# Mutating a nanobody against a TfoX/Sxy family protein

The target is a TfoX/Sxy family protein from Nitrososphaerota.

Target sequence: MKFQKANAEMVSFFDAIAPAAGAGIEKRKMFGYPCRFVNGNLFMGLYNNNMILRLPENDRADFVKLGGKPFEPMPGRIMKEYVLVPKEMIRSRGLKAWIGRSLSYASALPPKQKKAKKKK

Starting nanobody, numbered sequentially rather than by an antibody scheme: QVQLVESGGGVVQTGDSLMLSCTVSGHTDGGLAMGWFRQTPRKQREFVAAISWFSDNTIYGNSVKGRFTVSRDNAKNMVYLRMNSLKPEDTAVYFCAVGIGDDDRPGDVDEYDYWGQGTQVTVSS

All structures and mutation effects here are inferred from computer predictions, not measured.

## 1. G31→N and W53→F

How do the binder mutations G31→N in CDR1 and W53→F in CDR2 affect recognition of the target?

Predicted recognition looks essentially the same, so the starting sequence remains the working design. Binder position 31 only grazes target M79, before and after. The smaller ring at 53 still rests on target M74 but leaves R77. Elsewhere, binder G26 and D103 lose backbone hydrogen bonds while L32 and F54 gain contacts, so the changes may offset each other.

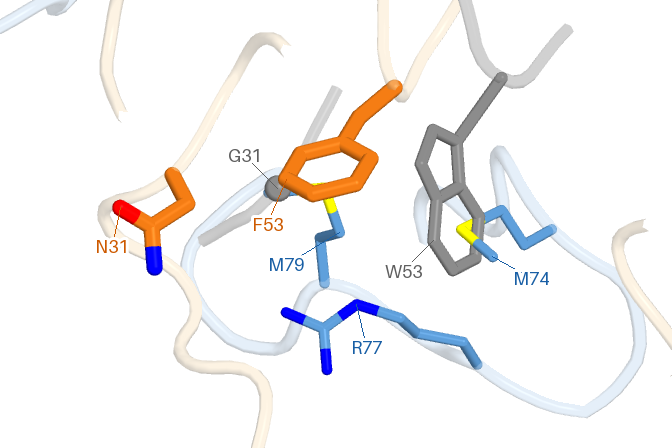
W53→F and G31→N, with old side chains gray, new ones orange, and target M74, R77 and M79 blue. Throughout, dashed lines are the polar contacts of just the one model drawn; the description keeps to bonds found in a majority of the models.

## 2. E111→N

Should we expect E111→N in CDR3 to leave binding intact, or change it?

The prediction is a change for the better, and this mutant becomes the working design. A salt bridge to target R28 gives way to a hydrogen bond from the neutral amide. Binder D113 gains a salt bridge to target K112, and binder H27 settles against target K80. These gains may outweigh both the lost charge pair and a new approach of binder D29 to the like-charged target E81.

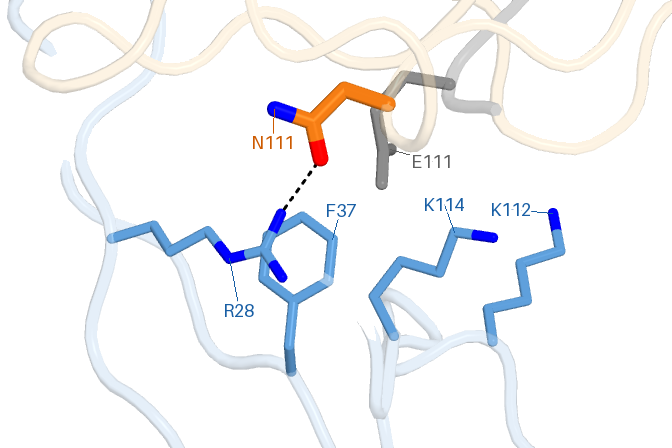
E111→N with target R28, F37, K112 and K114.

## 3. T58→S, G101→D and D103→Y

Is the binder improved by T58→S in CDR2 with G101→D and D103→Y in CDR3?

It appears not: predicted binding worsens, and the working design stands. Binder T58 and G101 hardly meet the target, whereas D103 lies against target K29, M30 and F31 and hydrogen-bonds to the backbone of K29, F31 and G32. Replacing that aspartate is a plausible cause, but the mutant cannot be placed reliably and no mutation is isolated.

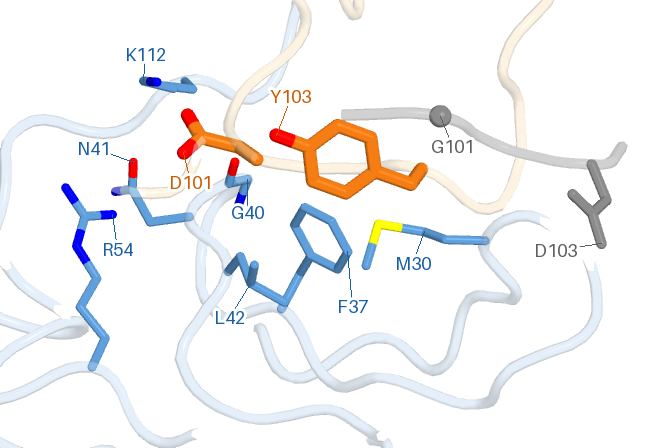
D103→Y and G101→D, laid onto the earlier design's pose, with target M30, F37, L42 and R54.

## 4. G101→A, D102→L and Y112→W

In which direction, if any, does binding move with G101→A, D102→L and Y112→W in CDR3?

Upward: predicted binding improves, and all three mutations are carried forward. Binder positions 101 and 102 previously only skim the surface. Now A101 meets target F31, and L102 lies against target R28 and F37. Binder D104 forms a salt bridge to R28 as binder N111 loses its hydrogen bond there. Position 112 makes no lasting contact with either ring. Better coverage of the target's phenylalanines may explain the shared gain.

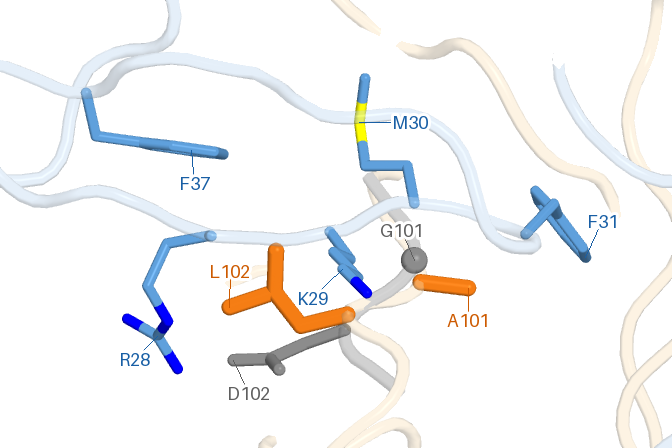
D102→L and G101→A with target R28, K29, M30, F31 and F37.

## 5. I100→E

Does I100→E in CDR3 hold the target more firmly than the working design does?

No, about as firmly in the prediction, so isoleucine stays. Binder I100 touches a hydrophobic patch formed by target M30, F37 and L42. Glutamate keeps M30 and F37, perhaps through the nonpolar stem of its side chain, but loses L42. The position apparently does not require a fully hydrophobic residue.

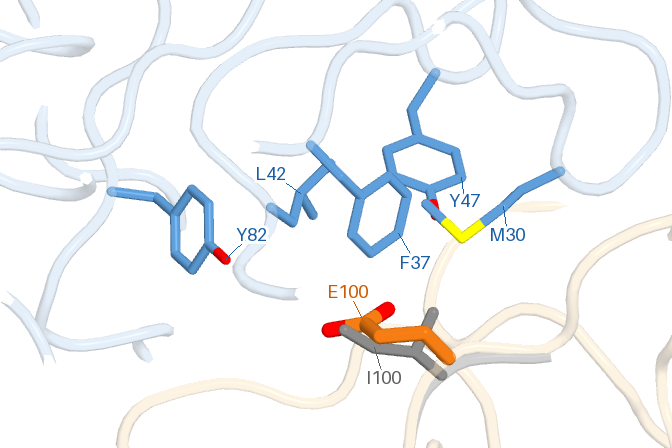
I100→E with target M30, F37, L42, Y47 and Y82.

## 6. F54→Y

Does F54→Y in CDR2 sacrifice binding strength?

No, predicted strength is preserved, though the mutation is not adopted. Both rings sit against target Y47, F71 and P73. Tyrosine also touches target N48 and hydrogen-bonds to N50, while the backbone bond to Y47 disappears. A new hydrogen bond need not bring a net gain, since its partners must give up bonds to water.

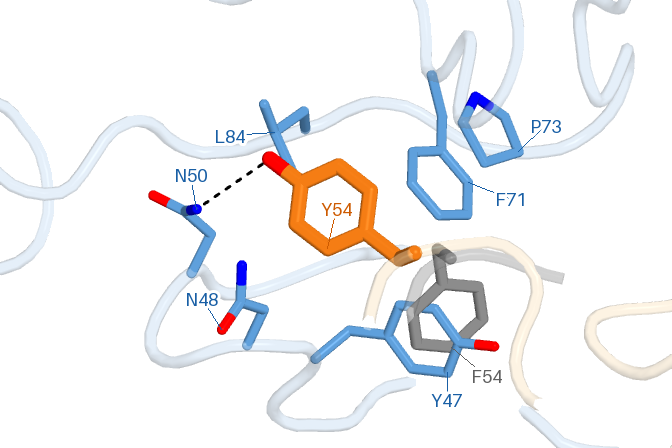
F54→Y with target Y47, N48, N50, F71 and P73.

## 7. D103→E

What does D103→E in CDR3 do to recognition of the target?

Predicted recognition suffers, and aspartate is retained. Glutamate keeps the contacts with target K29 and the bond to the G32 backbone. However, it no longer lies against target M30 and F31 or bonds to the F31 backbone, and gains at binder H27 and L32 do not compensate. With charge unchanged, the extra methylene probably carries the carboxylate beyond its best position.

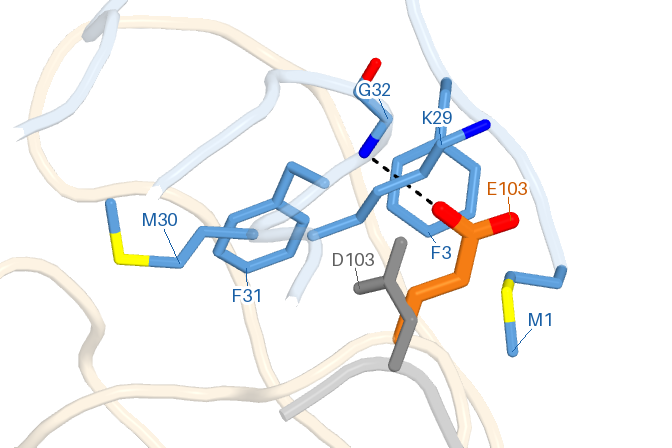
D103→E with target F3, K29, M30, F31 and G32.

## 8. D103→V and V109→Y

Would D103→V with V109→Y, both in CDR3, leave binding as it is or alter it?

They alter predicted binding greatly for the worse, and neither is kept. The mutant has no dependable modelled placement, so its contacts are unknown. Binder V109 only brushes target K117, while D103 grips the target's K29–G32 stretch. Valine's side chain cannot form hydrogen bonds, which suggests a cause, although Y109 may contribute.

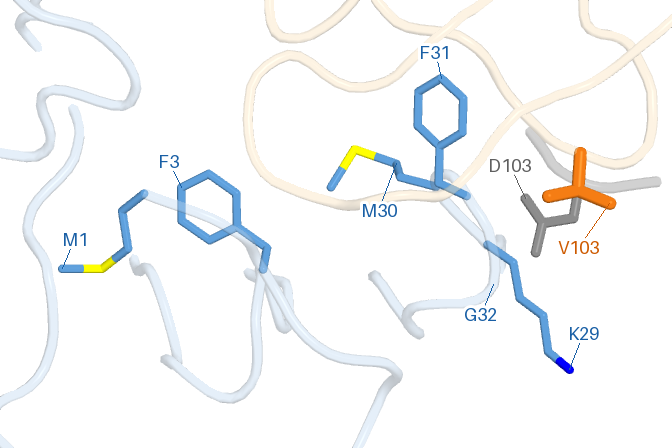
D103→V with target F3, K29, M30, F31 and G32.

## 9. I100→G and D104→G

Do I100→G and D104→G in CDR3 make a better binder?

It appears not: predicted binding is far worse, and the working design is unchanged. The mutations remove the side chain covering target M30, F37 and L42, along with the carboxylate paired with target R28. Glycines may also loosen the loop. How this mutant would sit is uncertain, and these possible costs cannot be separated.

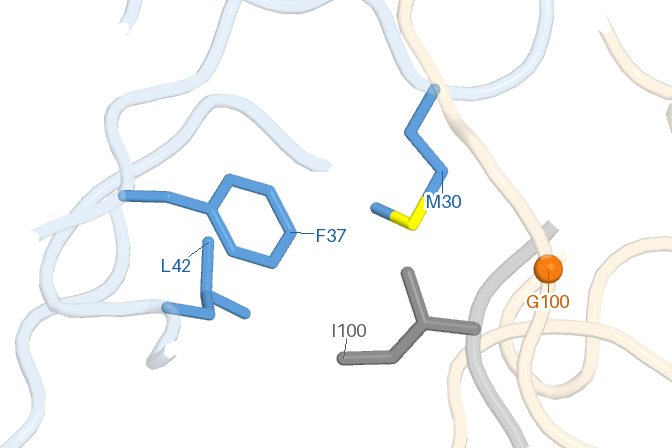
I100→G with target M30, F37 and L42.

## 10. I100→N and A101→P

Which way, if either, does binding shift with I100→N and A101→P in CDR3?

Sharply upward: predicted binding is far better, and this mutant becomes the working design. Binder N100 touches target M30, F37 and L42, as isoleucine does, and P101 takes over alanine's contact with target F31. Binder N57 gains contact with target Q4, while binder L32 leaves target M30. These small shifts do not explain so large a gain. Proline may hold the loop in a suitable shape, but the credit belongs to the pair.

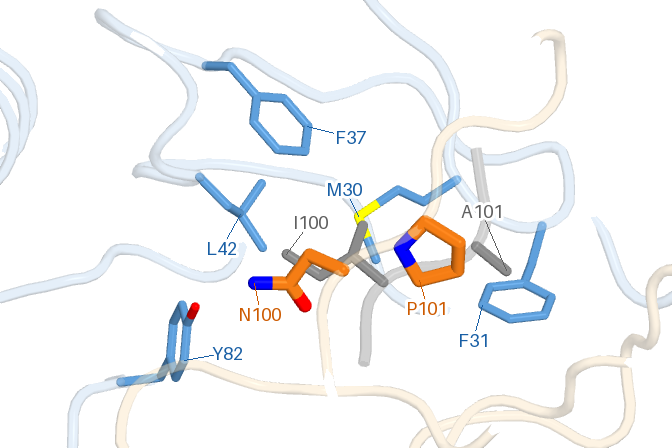
I100→N and A101→P with target M30, F31, F37 and L42.

## 11. D103→Y

Does D103→Y on its own leave the target bound more firmly?

No, far less firmly in the prediction, so D103 stays. Tyrosine retains the backbone-to-backbone bond with target K29 and reaches target F3. It gives up the close fit against K29, M30 and F31 and the bonds to the F31 and G32 backbone. An aromatic contact seems a poor substitute for a short carboxylate able to accept hydrogen bonds from backbone amides.

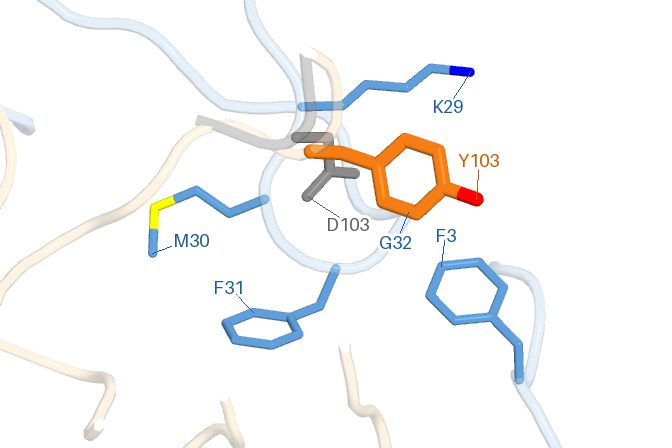
D103→Y with target F3, K29, M30, F31 and G32.

## 12. F54→S and L102→D

Is binding strength given up with F54→S in CDR2 and L102→D in CDR3?

No, computed strength is about the same, and the working design stays. Binder S54 keeps target Y47 and P73 and adds a backbone bond to Y47, but loses Y33 and F71. Binder D102 leaves target F37 and forms a salt bridge to R28, replacing the one from binder D104. Target R28 apparently accepts different acidic partners, though opposing effects of the two mutations could also be cancelling.

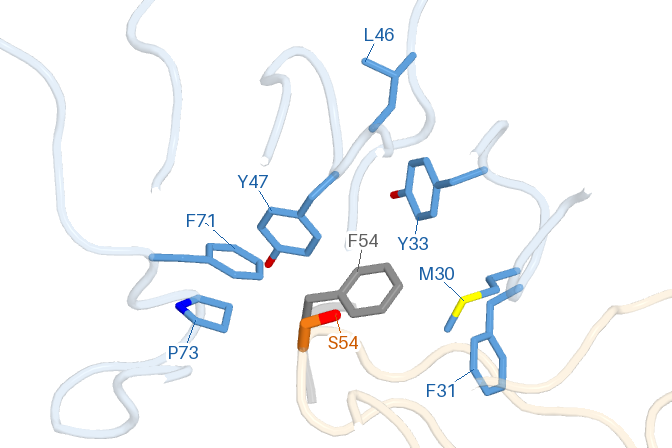
F54→S with target Y33, Y47, F71 and P73.

## 13. G30→P and I59→V

How does recognition respond to G30→P in CDR1 and I59→V in CDR2?

Predicted recognition suffers badly, and both are discarded. Binder G30 makes a backbone hydrogen bond to target Y82, whereas proline, which lacks an amide hydrogen and restricts the backbone, has no stable contact. Binder L32 loses target M79 and Y82, and binder W53 also loses M79, suggesting a displaced CDR1. Meanwhile, the shorter V59 scarcely reaches target F31, so either mutation could be responsible. A new salt bridge from binder D29 to target R54 does not rescue the mutant.

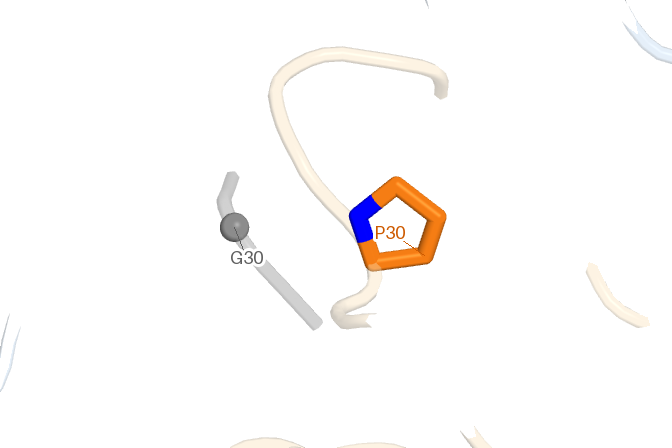
G30→P, with the old binder laid onto the new pose and no target residue near enough to draw.

## 14. W53→F, N100→D and P101→G

Should binding be expected to change with W53→F in CDR2 plus N100→D and P101→G in CDR3?

Yes, predicted binding becomes much worse, and none is carried forward. Binder position 53 moves from target R77 and M79 to P73 and M74. Binder D100 loses target L42, G101 only grazes target F31, and CDR1 lets go of target Y82. Since W53→F is tolerated in mutant 1, the CDR3 pair seems the likelier cause, though the surrounding sequence differs.

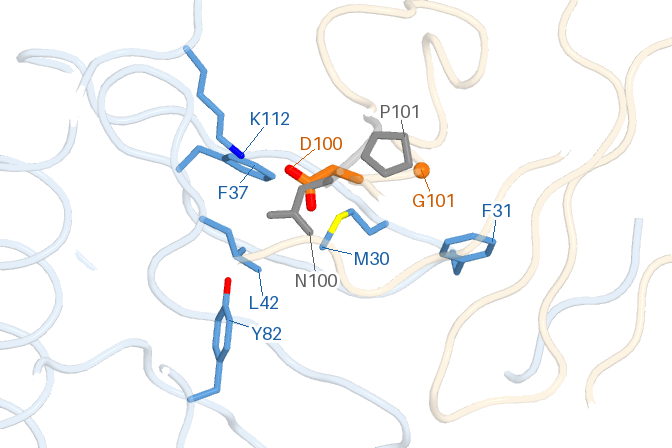
N100→D and P101→G with target M30, F31, F37, L42 and Y82.

## 15. N100→H

Does N100→H in CDR3 improve the binder?

Apparently not: predicted binding falls steeply, so asparagine remains. Histidine touches the same target residues, M30, F37 and L42, and the only contact lost is between binder W53 and target M79. That hardly explains the size of the drop. The rigid, bulkier ring may fit this patch poorly even while touching it.

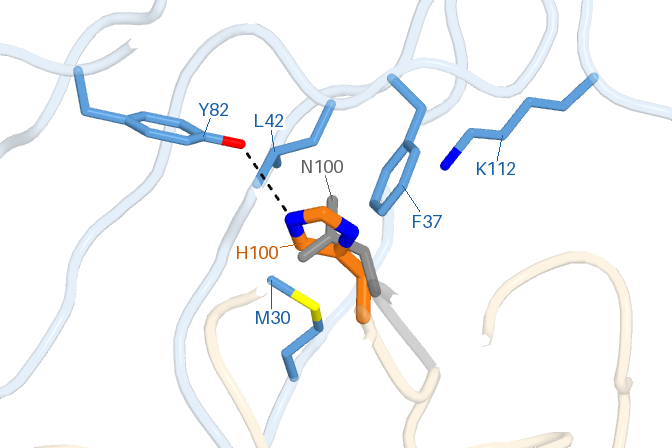
N100→H with target M30, F37, L42, Y82 and K112.

## 16. S52→V and W53→Q

Is the target held more firmly with S52→V and W53→Q in CDR2?

No, less firmly according to the prediction, and neither mutation is kept. Valine preserves serine's contact with target F31. Glutamine keeps target M79 but loses R77, against which tryptophan can lay a broad ring. Mutant 1 loses R77 without penalty, so the cost may instead come from removing the aromatic ring altogether or from crowding by valine.

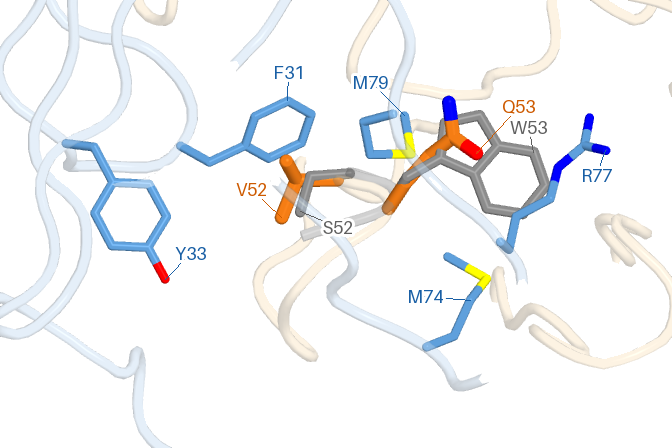
W53→Q and S52→V with target F31, Y33, M74, R77 and M79.

## What the predictions favor

The best design overall is mutant 10, predicted to bind far better than the start, with a confidently modelled interface. Relative to the starting sequence, it carries I100→N, G101→P, D102→L, E111→N and Y112→W.

Final sequence: QVQLVESGGGVVQTGDSLMLSCTVSGHTDGGLAMGWFRQTPRKQREFVAAISWFSDNTIYGNSVKGRFTVSRDNAKNMVYLRMNSLKPEDTAVYFCAVGNPLDDRPGDVDNWDYWGQGTQVTVSS

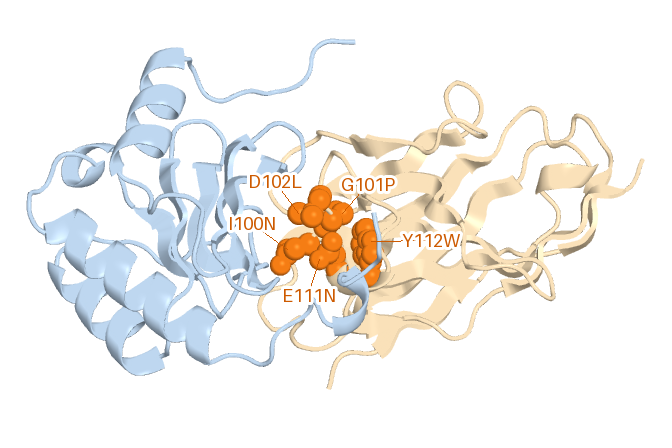
The whole final complex, with the target pale blue, the binder pale orange, and side chains that differ from the start as orange spheres.

The predictions favor a CDR3 fitted closely to target R28–G32 and the neighbouring F37 and L42. The clearest preference is for aspartate at binder 103, bonding to the target backbone; even glutamate does worse. Binder N100 and P101 are favored as a pair over target M30, F31, F37 and L42. An acidic partner for target R28 can come from binder 102 or 104, while asparagine is preferred to glutamate at 111.

Around this core, the best design keeps binder G30 bonded to target Y82, an aromatic residue at binder 53 beside target M79, and binder I59 against target F31, although the evidence for each comes from combined mutations. Binder 54 appears more permissive, accepting tyrosine and, alongside L102→D, serine.

The predictions argue against replacing binder D103 or placing histidine at 100. They also disfavor the combinations that put glycine at 100, 101 or 104, proline at 30 with valine at 59, or valine at 52 with glutamine at 53.